# Side-chain edits in a minibinder against a GCN5-related N-acetyltransferase

The target is a GCN5-related N-acetyltransferase from Rhodobacterales: MTGLNRSATLLLGQIRPYTLHDRDAVERLNKRYYEDEHGFDASFSRAMSGALDQIGLAIQSTTGIGWVLIDNNEVAGSLFLTPERRGTGRIRLFFVRSDLQGRGLGAALMAQCLQAATPLWFQTILVSTFTVHDAACALYLKSGFVQAQRSDCRVFGRDLMQVDFVRSNADG

The starting design is a 75-residue minibinder: MLTEEIKKQLLKAGYPDADEDEVMLAIRYYKVKYKKDNPDFTPNDDEFLLFVIGTPEFKKFYKDFLENKKISRLF

Predicted starting complex, target first:
């Protein structure tokens, strides 16, 4: 990211490494967005609690990494890159608080993620989301991911269309 | 990469279809949990696998690990 200019720096907010002290704030942000704003049922909270526990284990074992976006001393977004299998990482819990979207902050989190793939030995990066998340899908495409497949799913009390994205991490 | 002896022990302990990469990732995660209660315990990953593979505690952890991996792919 050595090419960032002063205007981009002023727009990015503060991105720093995630630590386990950030867990509850990340959990609250995702719960508010998915359950309160988008109608997911309580099974989402249970799955996310398990996901954050595994992310914590990935970080503590140094097999994965995460970042948080800070706005006014509060956690306002996150992105985690954790191992899926040998040579392959997965983006998890990628989120920017709604009032901060459209400012390039998601792209800044993505840039941190893509830089970390090399020292973690991920030659491939995966991410899955739902087709209703238009902005996220657009960012993945702009970031060099290609759509691999789509599938219907019934999860969290919802009928959704899952979309899977794949990116090669250079010279892999 | 798992040795033939480790693969044999996995089959014996009831993991006949285990993916090698998933097993070793689960082992790295379980070691973090185990070490919280056993801070002086410093095995390598293969030693730790052989130490825990026959226990019901690891079998439960591994089942939960696989299920969480499946569910959390969505976010």
């Amino acid at each position: 990211m050595t090419g960032l200019n002063r205007s981009a720096t002023l727009l990015l907010g503060q991105i720093r490494p995630y630590t386990l002290h950030d867990r509850d704030a990340v959990e609250r942000l995702n719960k508010r967005y998915y359950e309160d704003e988008h109608g997911f049922d309580a099974s989402f909270s249970r799955a996310m609690s398990g996901a954050l526990d595994q992310i914590g284990l990935a970080i503590q074992s140094t097999t994965g990494i995460g970042w948080v976006l800070i706005d006014n001393n509060e956690v306002a977004g996150s992105l985690f890159l954790t191992p899926e299998r040998r040579g392959t990482g997965r983006i998890r819990l990628f989120f920017v608080r709604s009032d901060l979207q459209g400012r390039g902050l998601g792209a800044a989190l993505m840039a941190q993620c893509l830089q970390a793939a090399t020292p973690l030995w991920f030659q491939t990066i995966l991410v899955s989301t739902f087709t209703v998340h238009d902005a996220a899908c657009a960012l993945y495409l702009k970031s060099g991911f290609v759509q691999a497949q789509r599938s219907d799913c019934r999860v969290f009390g919802r009928d959704l269309m899952q979309v899977d994205f794949v990116r090669s991490n250079a010279d892999g | 990469m798992l040795t033939e002896e480790i693969k044999k022990q996995l089959l014996k302990a009831g993991y006949p279809d285990a993916d090698e990469d998933e097993v070793m990732l689960a082992i790295r995660y379980y070691k973090v949990k185990y070490k919280k209660d056993n801070p002086d315990f410093t095995p390598n990953d293969d030693e730790f696998l052989l130490f825990v593979i026959g226990t019901p505690e690891f079998k439960k952890f591994y089942k939960d690990f696989l299920e969480n991996k499946k569910i959390s792919r969505l976010f």

One side of the target site is helical, running from Phe44 and Met48 past Gln54 to Leu57 and Ser61. The other is built from strands and loops and includes Pro83, Glu84, Arg86, Arg90, Arg92, Leu93, Phe130 and Phe156.

All structures and binding effects here are computed, and none has been tested by experiment. Each mutant carries edits to the binder and is compared with the baseline, the best design up to that point.

## Lys33Glu

Predicted binding is essentially unchanged by Lys33Glu, so the baseline stands. Both side chains lie against target Leu57 from the binder's second helix. The contact probably uses their hydrocarbon stems, making the terminal charge unimportant.

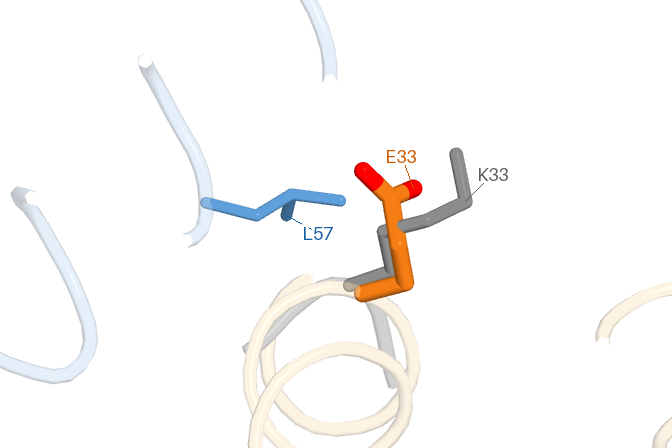
Lys33Glu beside target Leu57, with the old side chain in gray, the new one in orange and the target in blue. These views use one predicted model apiece and draw its polar contacts as dashes; the text counts only contacts that most of the models share.

## Phe75Glu

Phe75Glu underperforms badly in silico and is discarded. The binder's C-terminal phenylalanine sits among target Phe44, Ala47, Met48, Ala51, Leu93 and Phe156. With glutamate, the complex cannot be modeled reliably, plausibly because this nonpolar pocket offers a carboxylate little in exchange for lost water.

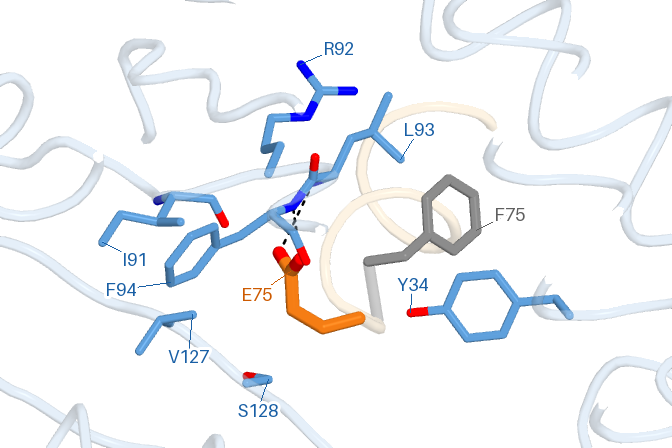
Phe75Glu, shown with target residues including Tyr34, Arg92, Leu93 and Phe94.

## Phe75Ile

Phe75Ile improves predicted binding and becomes the baseline. Isoleucine keeps the ring's pocket contacts except Ala51, and its backbone gains a hydrogen bond to that of target Leu93. Binder Asn68 loses its bond to the target's Gly50 backbone. The smaller, still hydrophobic side chain may let the terminus settle where the backbones can pair.

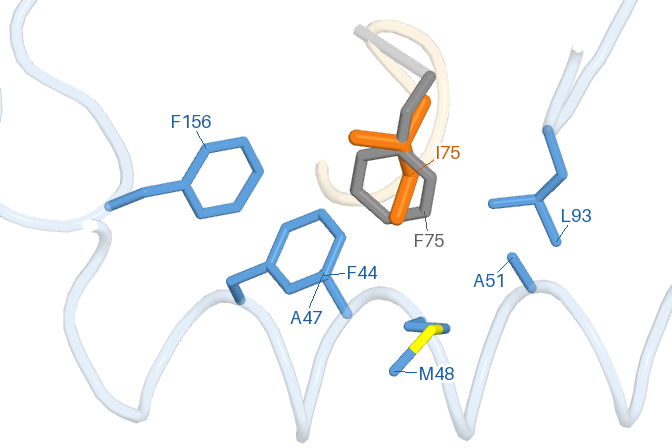
Phe75Ile among target Phe44, Ala47, Met48, Ala51, Leu93 and Phe156.

## Tyr29Met

With Tyr29Met, predicted binding falls sharply, and tyrosine stays. Either residue reaches from the second helix to target Leu57 and Ala58, but in the mutant, binder Lys33 no longer meets Leu57. A flexible methionine may support this patch less well than a broad, rigid ring.

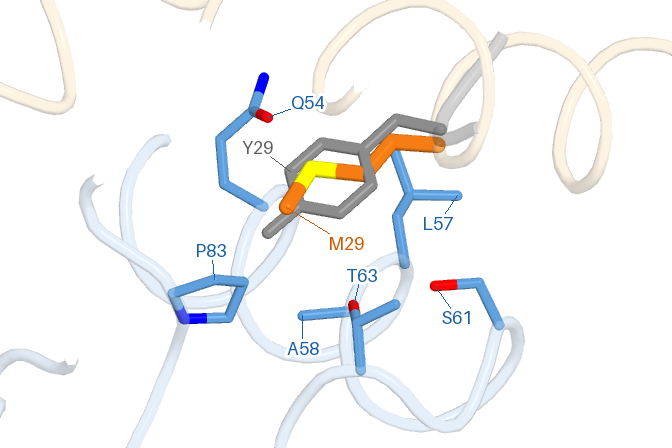
Tyr29Met near target Leu57, Ala58 and their neighbors.

## Glu22Asn

The Glu22Asn mutant outperforms the baseline in silico and replaces it. Neither side chain at this second-helix position makes a lasting contact with the target. Binder Asn68 regains its hydrogen bond to the target's Gly50 backbone, but any link to the edit would be indirect.

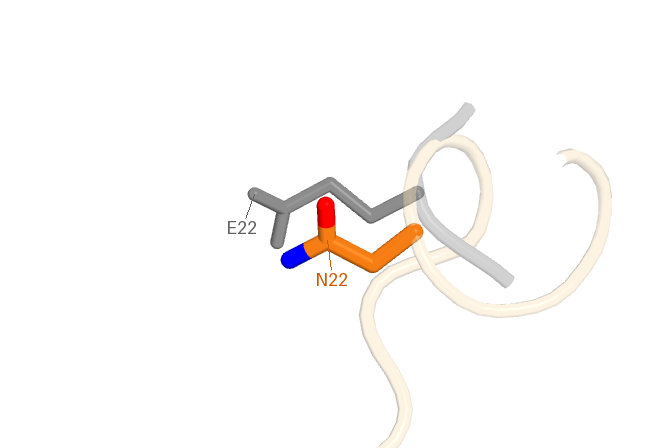
Glu22Asn, with no target residue close enough to be drawn.

## Tyr15Met and Ile71Glu

Together, Tyr15Met and Ile71Glu improve predicted binding, and both are carried forward. Loop position 15 stays clear of the interface. In the fourth helix, Ile71 rests against target Ala47, which glutamate only grazes. Binder Phe65 gains contact with target Gln54, while binder Phe61 leaves target Leu57 and binder Glu20 loses a salt bridge to target Arg86. These shifts do not explain the gain, and neither edit can be credited alone.

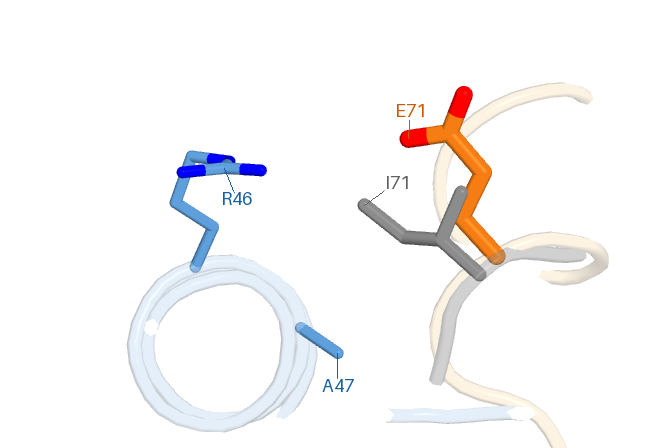
Ile71Glu beside target Arg46 and Ala47.

## Arg73Val

Arg73Val greatly reduces predicted binding and is dropped. In the binder's terminal loop, Arg73 lies near the like charge of target Arg90, whereas valine just brushes Arg90 and Ser128. Removing an apparent repulsion might be expected to help, so the contacts leave the loss unexplained. A β-branched residue may suit this loop's shape poorly.

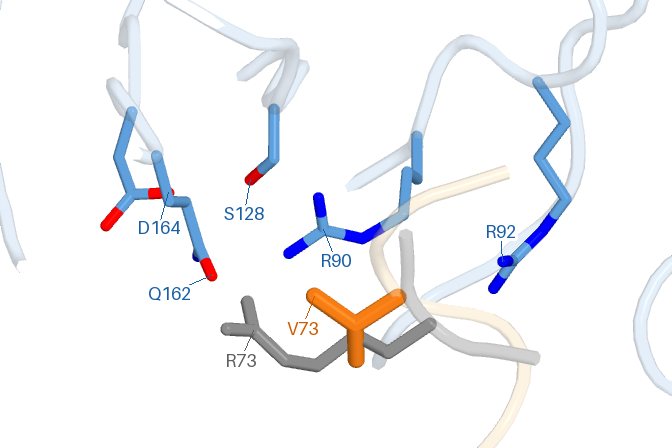
Arg73Val with target Arg90, Arg92, Ser128, Gln162 and Asp164.

## Tyr29His and Lys69Leu

The mutant combining Tyr29His and Lys69Leu falls far below the baseline in silico, and neither edit is kept. Histidine still meets target Leu57 and Ala58 and adds a hydrogen bond to Thr63. Leucine, in the fourth helix, touches target Glu84 but lacks lysine's hydrogen bond to its backbone.

Elsewhere, new contacts include a bond from binder Asn68 to target Arg92, but binder Phe65 parts from target Gln54 and binder Lys33 from target Leu57. That last loss echoes Tyr29Met, although either edit could be responsible here.

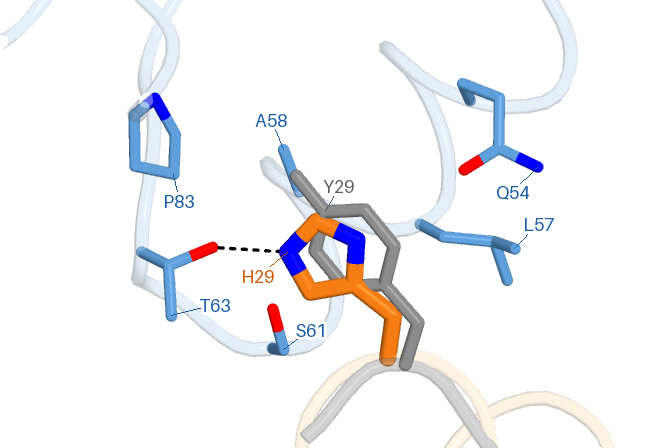
Tyr29His near target Leu57, Ala58 and Thr63.

## Leu25Ile

Predicted binding is improved by Leu25Ile, which joins the baseline. From the second helix, leucine touches target Pro83, while isoleucine reaches Glu84 as well. Binder Thr3 and Asp21 gain hydrogen bonds to target Arg86, the latter through the target backbone, and binder Ser72 meets target Ala47. Branching nearer the main chain may seat the helix more closely against this strand.

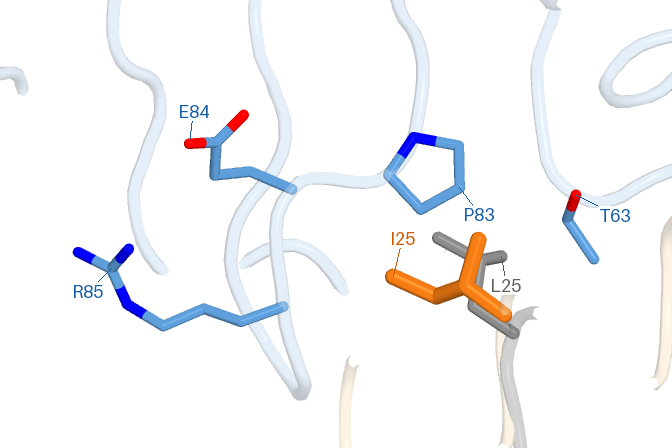
Leu25Ile with target Thr63, Pro83, Glu84 and Arg85.

## Asn68Gln

Asn68Gln performs about as well as the baseline in silico and is not adopted. Both amides lie against target Gly50 and Gln54 from the fourth helix. Asparagine hydrogen-bonds to the Gly50 backbone and the longer glutamine to Gln54, apparently an even trade.

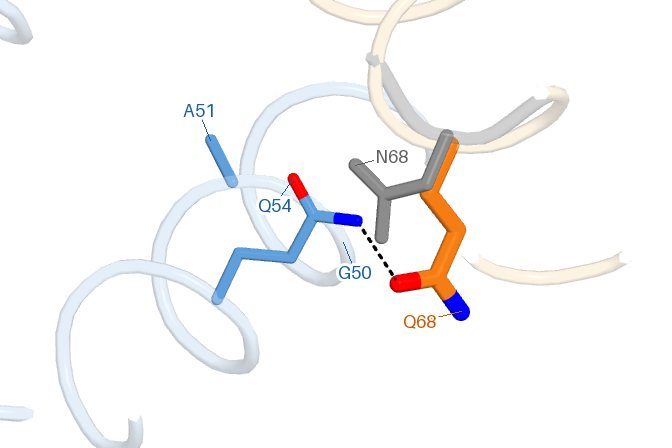
Asn68Gln beside target Gly50, Ala51 and Gln54.

## Met24Ile

Met24Ile leaves predicted binding much the same, so methionine remains. Isoleucine gives this second-helix position a contact with target Arg86 that methionine lacks, but binder Asp21 loses its hydrogen bond to the Arg86 backbone. The effects may cancel.

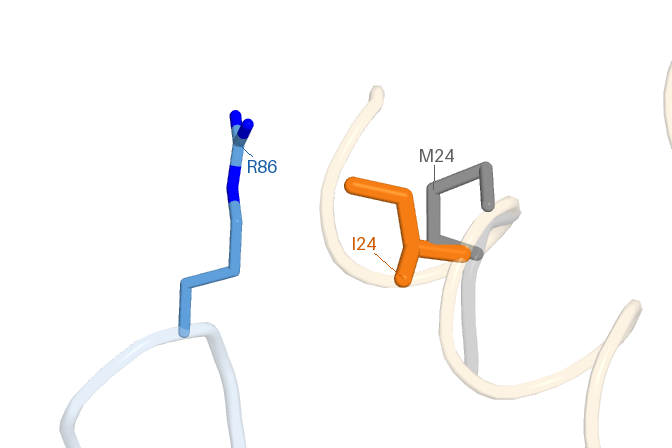
Met24Ile beside target Arg86.

## Glu71Gln

Glu71Gln makes no clear difference in silico, and the baseline holds. Glutamate skims target Ala47, and glutamine skims Phe156 too, while binder Ile75 loses its packing against target Leu93. A negative charge seems unnecessary at this peripheral position.

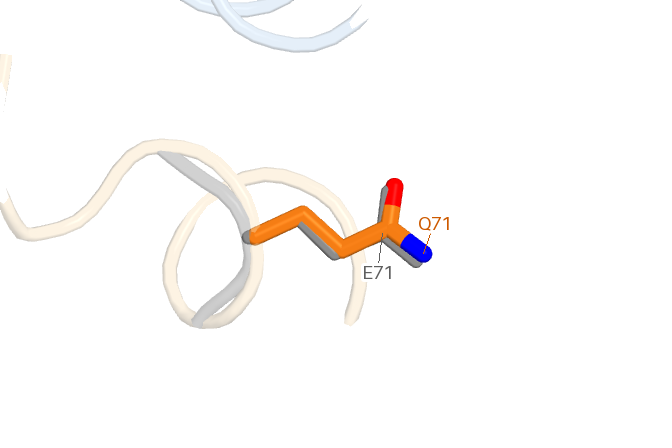
Glu71Gln, with no target residue near enough to be shown.

## Glu4Lys and Lys60Ala

Predicted binding is about the same with Glu4Lys and Lys60Ala, and the pair is set aside. These positions, in the first and fourth helices, form no persistent target contacts before or after, which fits the lack of effect.

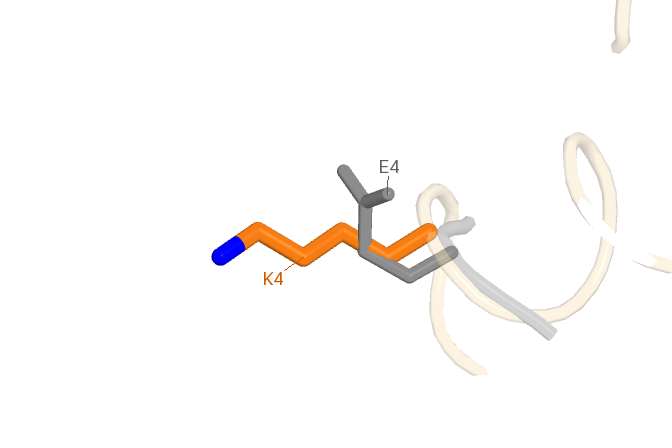
Glu4Lys, with no target residue within drawing range.

## Ile75Arg

Ile75Arg underperforms in silico, so isoleucine is retained. Arginine still touches target Phe44, Ala47 and Leu93, but gives up Met48, Phe156 and the backbone bond to Leu93. Binder Ser72 also loses its backbone bond to target Arg92, and a salt bridge gained between binder Arg73 and target Glu84 evidently does not compensate. Arginine's long stem may partly satisfy the pocket, while its charged tip, like glutamate's, suits it poorly.

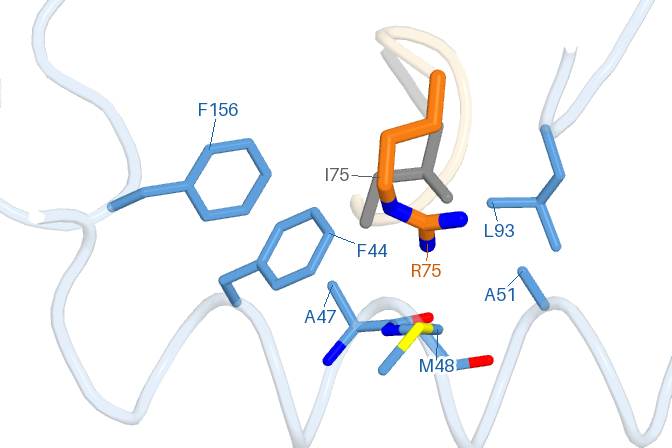
Ile75Arg among target Phe44, Ala47, Met48, Ala51, Leu93 and Phe156.

## Asp21Gln and Glu71Leu

Combining Asp21Gln with Glu71Leu reduces predicted binding, and both are rejected. In the second helix, glutamine preserves aspartate's contact with target Arg85 and its hydrogen bond to the Arg86 backbone, but loses the packing and salt bridge with Arg86. Leu71 only grazes target Ala47 and Phe156. The missing charge pair is a plausible cause, though the edits are not tested separately.

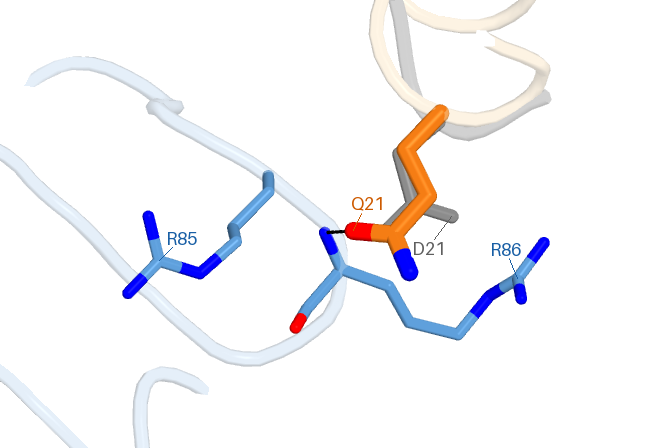
Asp21Gln beside target Arg85 and Arg86.

## The final design

The best design carries Tyr15Met, Glu22Asn, Leu25Ile, Ile71Glu and Phe75Ile. It far outperforms the starting design in silico, and its interface is predicted with confidence.

Its sequence is: MLTEEIKKQLLKAGMPDADEDNVMIAIRYYKVKYKKDNPDFTPNDDEFLLFVIGTPEFKKFYKDFLENKKESRLI

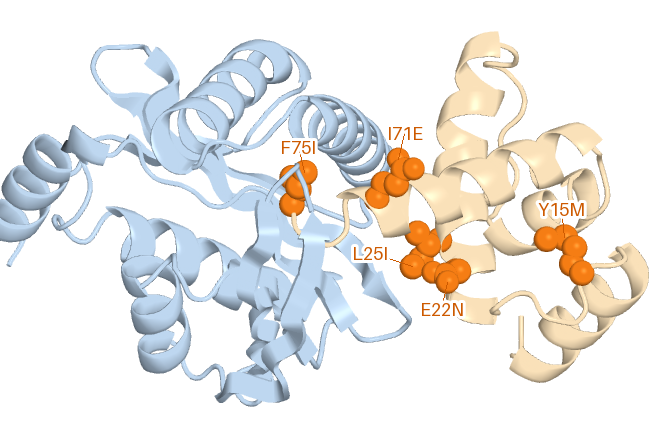
The final complex, with the target in pale blue, the binder in pale orange and the side chains that differ from the start as orange spheres.

## What the target wants from a binder

The predictions favor a hydrophobic residue at binder position 75, with isoleucine preferred to phenylalanine in the target pocket around Phe44, Met48, Leu93 and Phe156. Along the binder's second helix, they favor Tyr29 against target Leu57 and Ala58, Ile25 against Pro83 and Glu84, and probably an acidic residue at 21 facing Arg86.

Either amide serves at binder position 68, and either lysine or glutamate at 33. Binder Val32, Phe61, Phe65 and Leu74 add nonpolar contacts and Ser72 hydrogen-bonds to target Arg92, though none of these is varied. Lys69, bonded to the target's Glu84 backbone, is never changed alone.

Away from the interface, the models prefer Asn22, and Met15 when paired with the peripheral Glu71, for unclear reasons. They argue against a charged side chain at 75, methionine at 29, and valine in place of Arg73, even though that arginine has no steady contact in the final complex.